# Side chain by side chain: a minibinder against a bacterial secreted protein

A tryptophan on a helix is the landmark of this binding site, which spreads from that helix onto neighboring strands bearing leucines and charged side chains. The target is a secreted bacterial protein, or possibly one domain of it, and the binder is a helical minibinder of 86 residues. All structures and binding effects here are computed, not measured at the bench.

Target sequence: MESLTTRLVVGSKSNMKAGPLLHERHQLSAEAFVELRIWRVPRRVPGSNHDLKYALAYVVGGICVLRYDNEAGKGDHRHVGKSETPYAFTTPAALLADFWKDVDQWKPE

Starting binder: NEEEKLERLFKMLVKEAKRLGTEEELAFAERAMSDRRTLKMFVRLFEKYLEALASGERSPEEVDAHFKELVNILAESYEVAMKLMQ

Predicted complex (target, then binder):
């Protein structure tokens, strides 16, 4: 039985260590899958104002059609096909929600 | 079959989440069961949680805390996504 004091201390969000937060690959259909990678890193990601490094990808027919990432050191970006725009990152939940919205709205030409 | 495995694992996840005190994150359980994408994500995370506990490489407290953070993030993202699709 864990003490109440121990639970309160461990429950602090500021105590979370650097490391992988999410690393999943999900097949959505025979031809489409998503790959979701999010890490908490010990210092700000180069080009971002936060400590989450991420790469979310939607692959259809072997082609990455949607991507959110900040791994290249150029800050938070959203890629749709060949189009690249800055992304206004807030939280990992908002990031995932924005990504899923794009996936749900994606249409082949 | 894969559908039966997913349903069984999700029921185990719900049981463990009650033990861990993450009942609010389970408020979306009805919606998660109807959304195969969300269901698969939670089941895969639960499988990794079970593997982490069994490995003994990290303390149970660290594994529990990590799992609770992931459940919270995914539950929140699902609710945000549902509002955006209205």

At the start, the binder's third helix lies against target L22, E24, H26 and the tryptophan, W100. Its fourth helix runs from target L21 along the target helix to K101. Each round mutates the best design so far, called the template.

## Round 1: R44->S

Problem: Binder R44, in helix 3, rests against target H26. Does R44->S damage the interface?

Solution: No, it likely benefits binding greatly, and the variant becomes the template. The binder shifts, and the serine donates a hydrogen bond to target E24. A small polar side chain may let helix 3 settle against the strand better than a long arginine does.

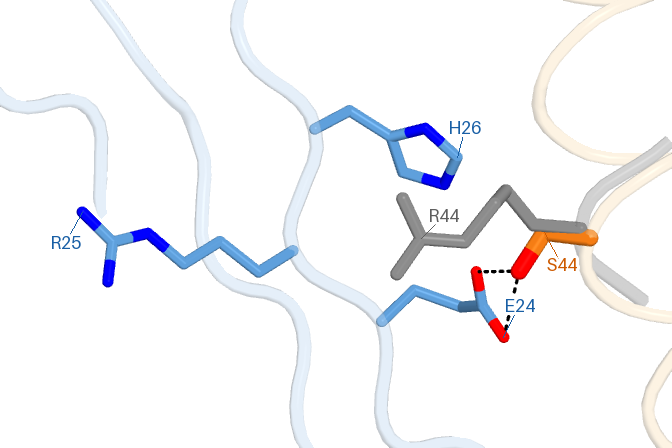
R44->S beside target E24, R25 and H26, with the old side chain gray, the new one orange and target residues blue. Dashes in these pictures mark polar contacts in a single prediction; a bond that most other predictions lack is treated as absent in the text.

## Round 2: E69->D

Problem: Binder E69, in helix 4, touches target L21 and forms a salt bridge with target R40. Which binds more strongly, the E69->D variant or the template?

Solution: The template, by a wide predicted margin, so it stays. The variant cannot be placed reliably on the target. Aspartate keeps the charge but is one carbon shorter, which suggests that reach matters here.

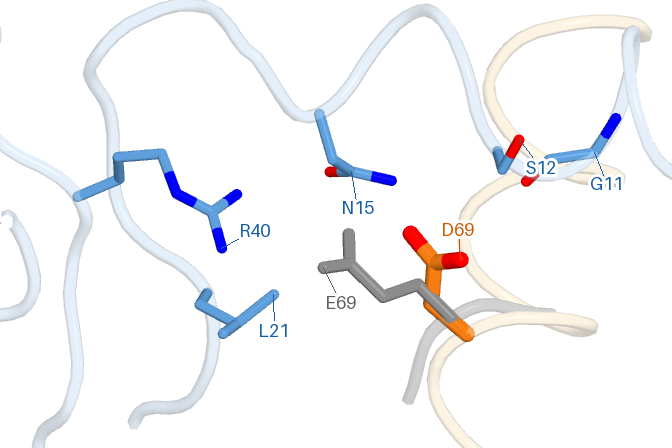
E69->D laid onto the template's pose, near target N15, L21 and R40.

## Round 3: I73->F

Problem: Binder I73, in helix 4, sits among target L21, P92 and A93. Is this a worse binder after I73->F?

Solution: Yes, it is predicted to bind far worse, and isoleucine stays. No trustworthy arrangement of the complex emerges. Both side chains are hydrophobic, so the trouble is probably the ring's size and shape.

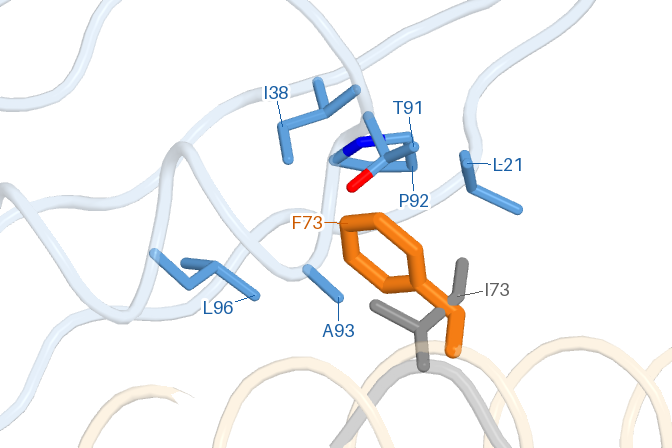
I73->F laid onto the template's pose, among target L21, I38, P92, A93 and L96.

## Round 4: L20->I

Problem: Binder L20, in helix 1, has no lasting contact with the target. Does L20->I weaken binding?

Solution: No, predicted binding looks unaffected, and the template is unchanged. Isoleucine also stays off the target. Elsewhere, binder L84 loses touch with target K101, apparently at little cost.

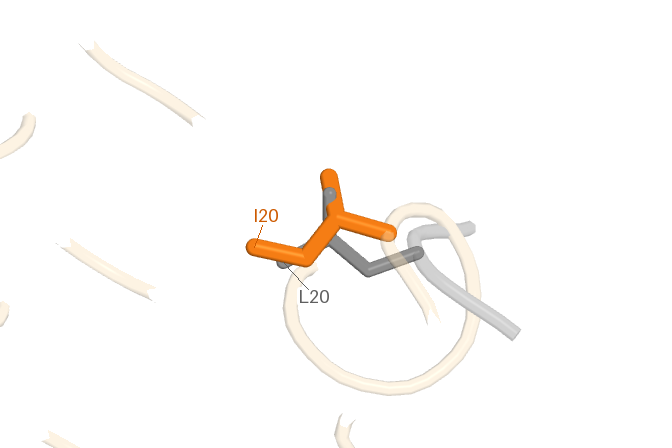
L20->I, with the old binder laid onto the new pose and no target residue close enough to draw.

## Round 5: A81->Y

Problem: Binder A81, in helix 4, only grazes target A97. Is A81->Y worth synthesizing if the goal is tighter binding?

Solution: Yes, likely so: predicted binding improves, and the mutation joins the template. The tyrosine lies against target A97, W100, K101 and D104 and hydrogen bonds to D104, while binder M85 gains contact with K101. The ring seems to cover surface that alanine leaves open, with a hydroxyl suited to the acidic edge.

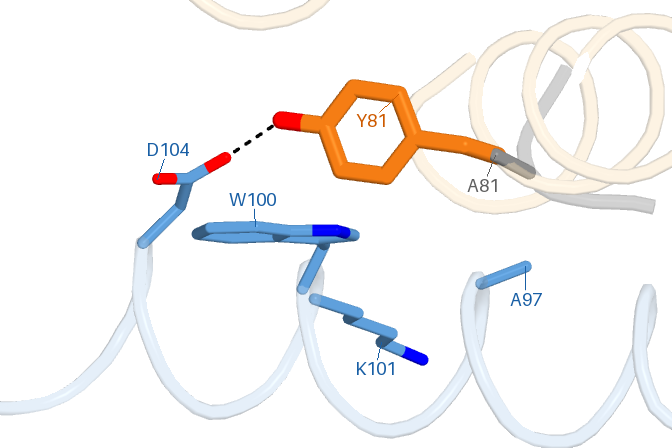
A81->Y with target A97, W100, K101 and D104.

## Round 6: I73->W

Problem: Binder I73 now nestles against target L21 and P92. Does I73->W do anything to binding at all?

Solution: Yes, it sharply weakens predicted binding and is dropped. Tryptophan keeps those neighbors and reaches target I38, but binder L45 loses its contact with target E24, and binder E69 no longer lies against target L21. As with phenylalanine, a ring probably crowds this spot, so an added contact need not be a gain.

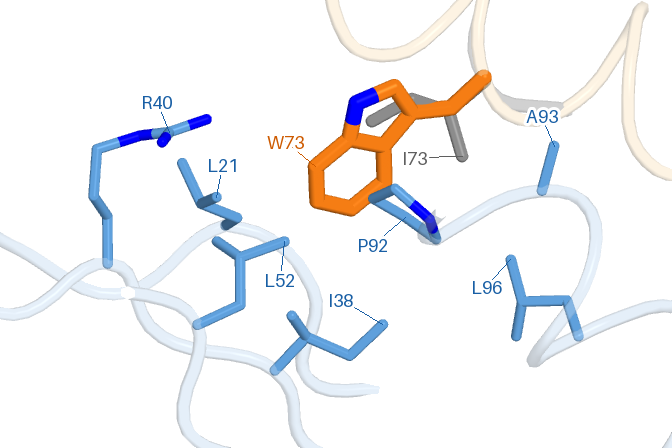
I73->W among target L21, I38, R40 and P92.

## Round 7: F28->K and L45->V

Problem: Binder F28, in helix 2, makes no consistent target contact, while binder L45, in helix 3, leans on target L22 and E24. Do F28->K and L45->V together damage the interface?

Solution: No, the pair is predicted to benefit binding, and both enter the template. The lysine stays off the target, and the valine only brushes target L22 and E24. These contacts do not explain the gain, and neither mutation can be credited alone.

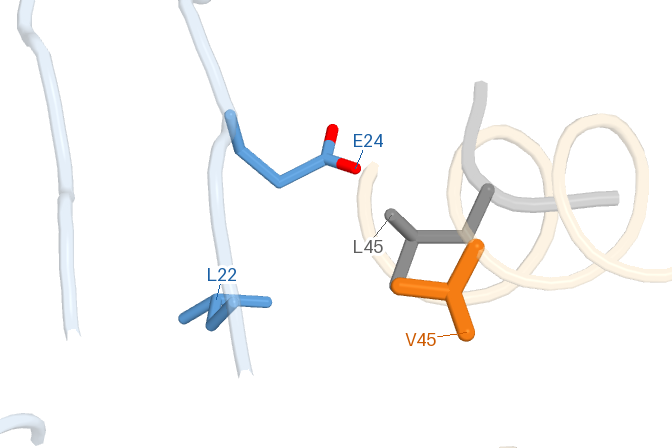
L45->V beside target L22 and E24.

## Round 8: E24->G

Problem: The binder's own E24, in helix 2, has no regular partner on the target. Rank E24->G against the template: which binds more strongly?

Solution: Neither; they look equivalent in the prediction, and the template stands. Glycine finds no partner either. It often loosens helices, but no cost shows here.

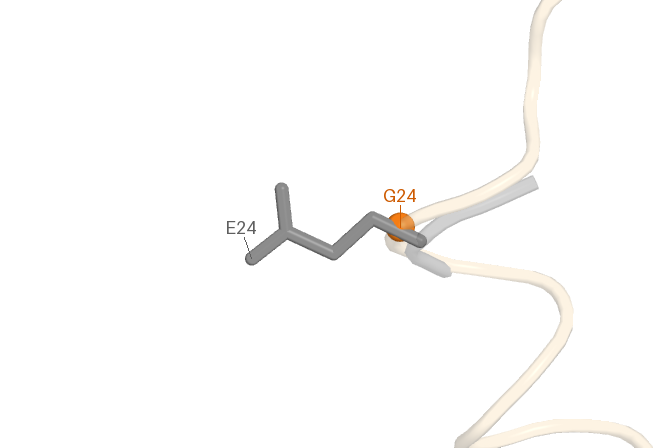
Binder E24->G, with no target residue near enough to show.

## Round 9: E62->A and E69->N

Problem: In helix 4, binder E62 holds no steady contact, while E69 meets target L21 and pairs with target R40. Is the binder worse after E62->A and E69->N?

Solution: Yes, modelled binding is far worse, and neither mutation is kept. The binder sits differently, with the asparagine touching target L22 and hydrogen bonding to target E24, and the alanine off the target. Loss of the R40 salt bridge is a plausible cause, given E69->D, though this round does not separate the mutations.

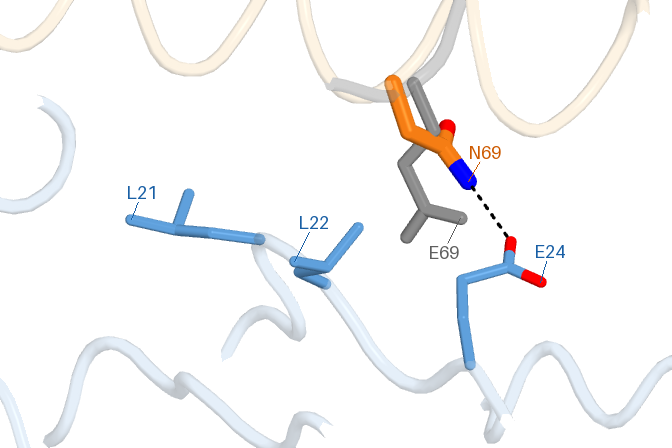
E69->N near target L21, L22 and E24, with the old binder laid onto the new pose.

## Round 10: S44->H

Problem: Binder S44, in helix 3, hydrogen bonds to target E24. Does S44->H weaken binding?

Solution: Yes, the predicted loss is large, so serine remains. Histidine also bonds to target E24, but the binder shifts. With arginine and histidine both well behind serine, small size seems to matter beyond the hydrogen bond itself.

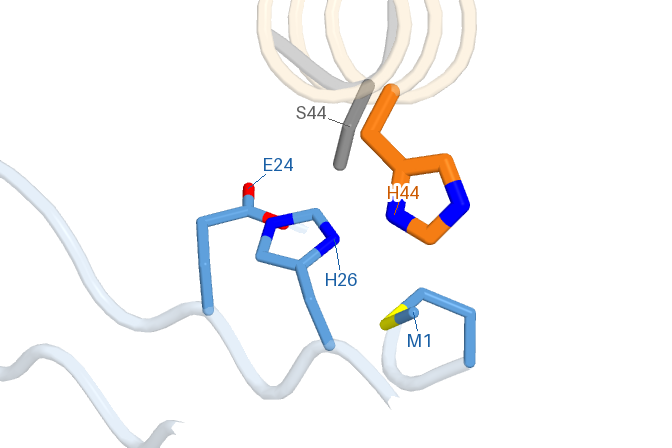
S44->H with target M1, E24 and H26.

## Round 11: L70->H

Problem: Binder L70, in helix 4, presses against target L21 and L22. For tighter binding, is L70->H worth making?

Solution: No, it is expected to bind far worse, and leucine stays. Histidine touches target L21 and hydrogen bonds to its backbone but gives up L22. The binder moves, and its H66 loses both its contact and a backbone hydrogen bond with target L21. These target leucines probably need a nonpolar partner here.

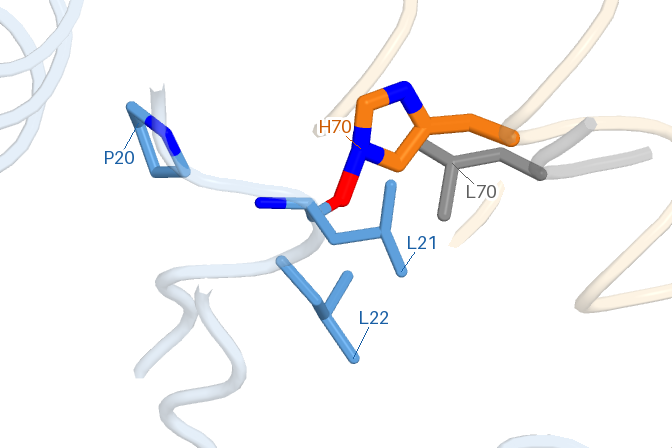
L70->H beside target P20, L21 and L22.

## Round 12: G21->L

Problem: Binder G21 lies in a loop, without sustained target contact. Does G21->L have any effect on binding?

Solution: Yes, it strengthens predicted binding and is carried into the template. The leucine makes no sustained contact either, so the interface offers no explanation. An effect on the binder's own fold is possible.

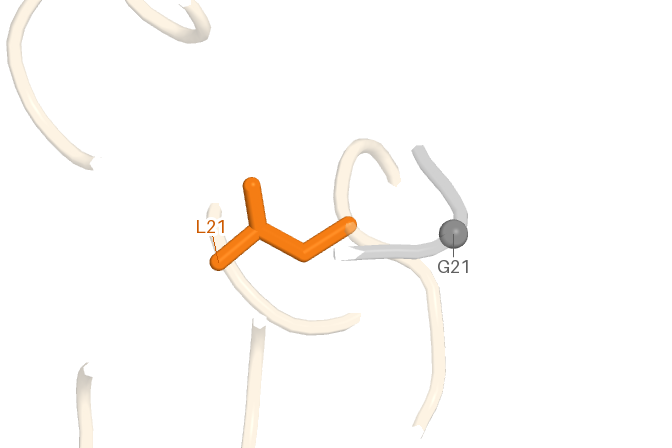
Binder G21->L, with no target residue within drawing distance.

## Round 13: E62->K

Problem: Binder E62, in helix 4, still lacks a steady target partner. Does reversing its charge with E62->K harm the interface?

Solution: No, binding is predicted to hold level, and the template keeps glutamate. The lysine comes near the like charge of target K17. Both side chains are flexible, which may soften any repulsion.

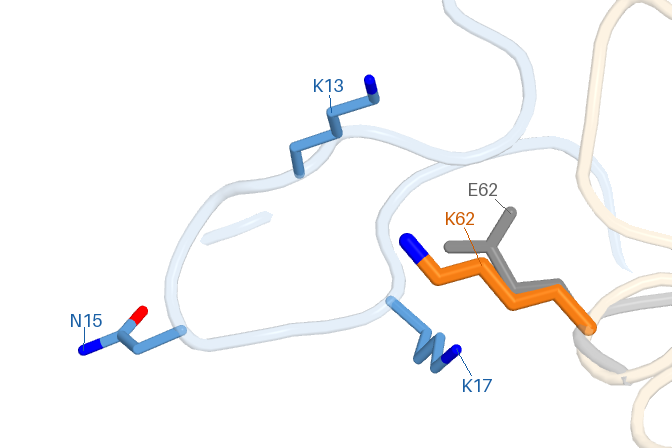
E62->K near target K13, N15 and K17.

## Round 14: H66->W

Problem: Binder H66, in helix 4, rests on target L21. Which holds the target more tightly, the H66->W variant or the template?

Solution: Neither; computed binding is about equal, so histidine remains. Tryptophan also lies on target L21 and hydrogen bonds to its backbone. There seems to be more room for a large ring here than at binder position 73.

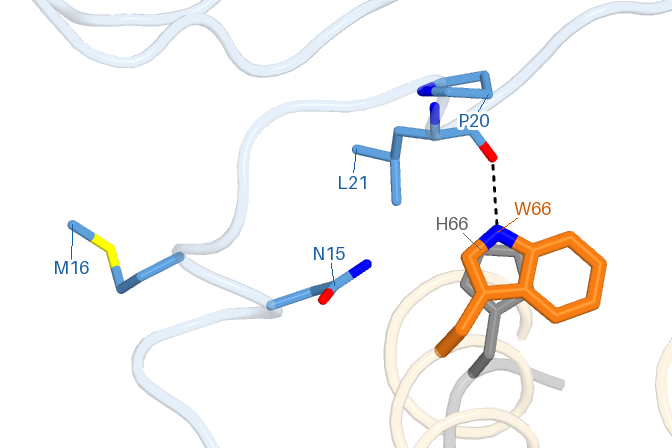
H66->W with target N15, M16, P20 and L21.

## Round 15: L84->I

Problem: Binder L84, near the end of helix 4, contacts target A97 and K101. Does L84->I make a worse binder than the template?

Solution: No, it is predicted to bind about the same, and the template stands. Isoleucine meets the same residues, suggesting that the branching of this side chain matters little.

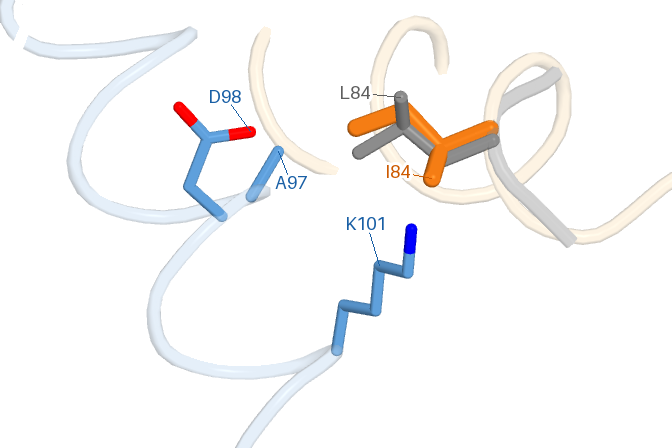
L84->I beside target A97, D98 and K101.

## Round 16: V80->M

Problem: Binder V80, in helix 4, sits against target A97. Does V80->M weaken binding?

Solution: No, modelled binding looks unchanged, and valine stays. Methionine lies against target A93 and A94 instead, and binder S77 gains hydrogen bonds to the backbone of target A93 and A97. The exchange of contacts appears roughly even.

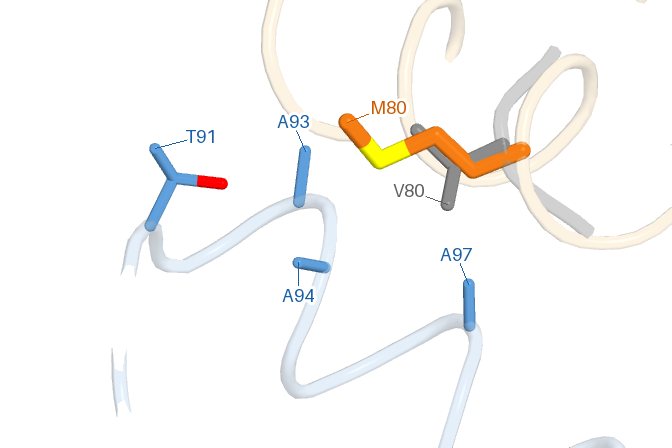
V80->M with target T91, A93, A94 and A97.

## The best design

The top-ranked variant carries G21->L, F28->K, R44->S, L45->V and A81->Y. It is predicted to bind far better than the start, and its interface is modelled with confidence.

Final binder: NEEEKLERLFKMLVKEAKRLLTEEELAKAERAMSDRRTLKMFVSVFEKYLEALASGERSPEEVDAHFKELVNILAESYEVYMKLMQ

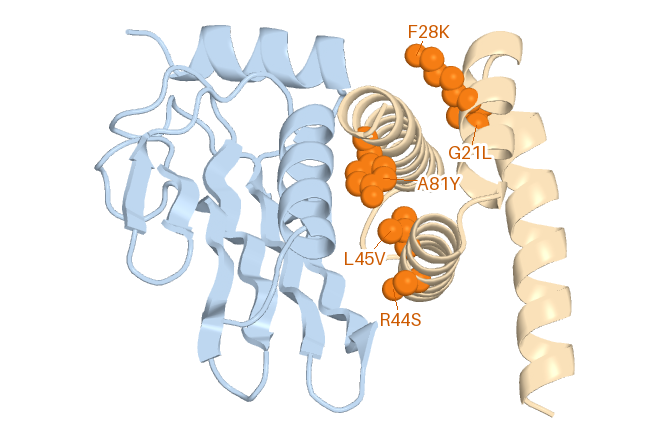
The whole final complex, with the target pale blue, the binder pale orange and side chains that differ from the start as orange spheres.

## What does this target want?

Around target L21, the predictions favor aliphatic side chains: leucine at binder position 70 and isoleucine at 73. Beside them they favor glutamate at 69, long enough to pair with target R40. Facing target E24, they prefer a small hydrogen bond donor, serine, at binder position 44. Along the target helix they favor tyrosine at 81, lying against target W100 and bonding to D104.

Binder R37 and K48 add salt bridges to target D104 and E24, respectively, and binder M41 contacts target H26 and W100, though no round tests these positions. Binder positions 62, 66, 80 and 84 each tolerate a substitution without gain. The predictions also favor G21->L and the pairing of F28->K with L45->V, for reasons the contacts do not reveal.

What they disfavor in the binder is a bulky side chain at 44, a shortened one at 69, a polar ring at 70 and an aromatic ring at 73, even where the replacement brings a new contact or hydrogen bond.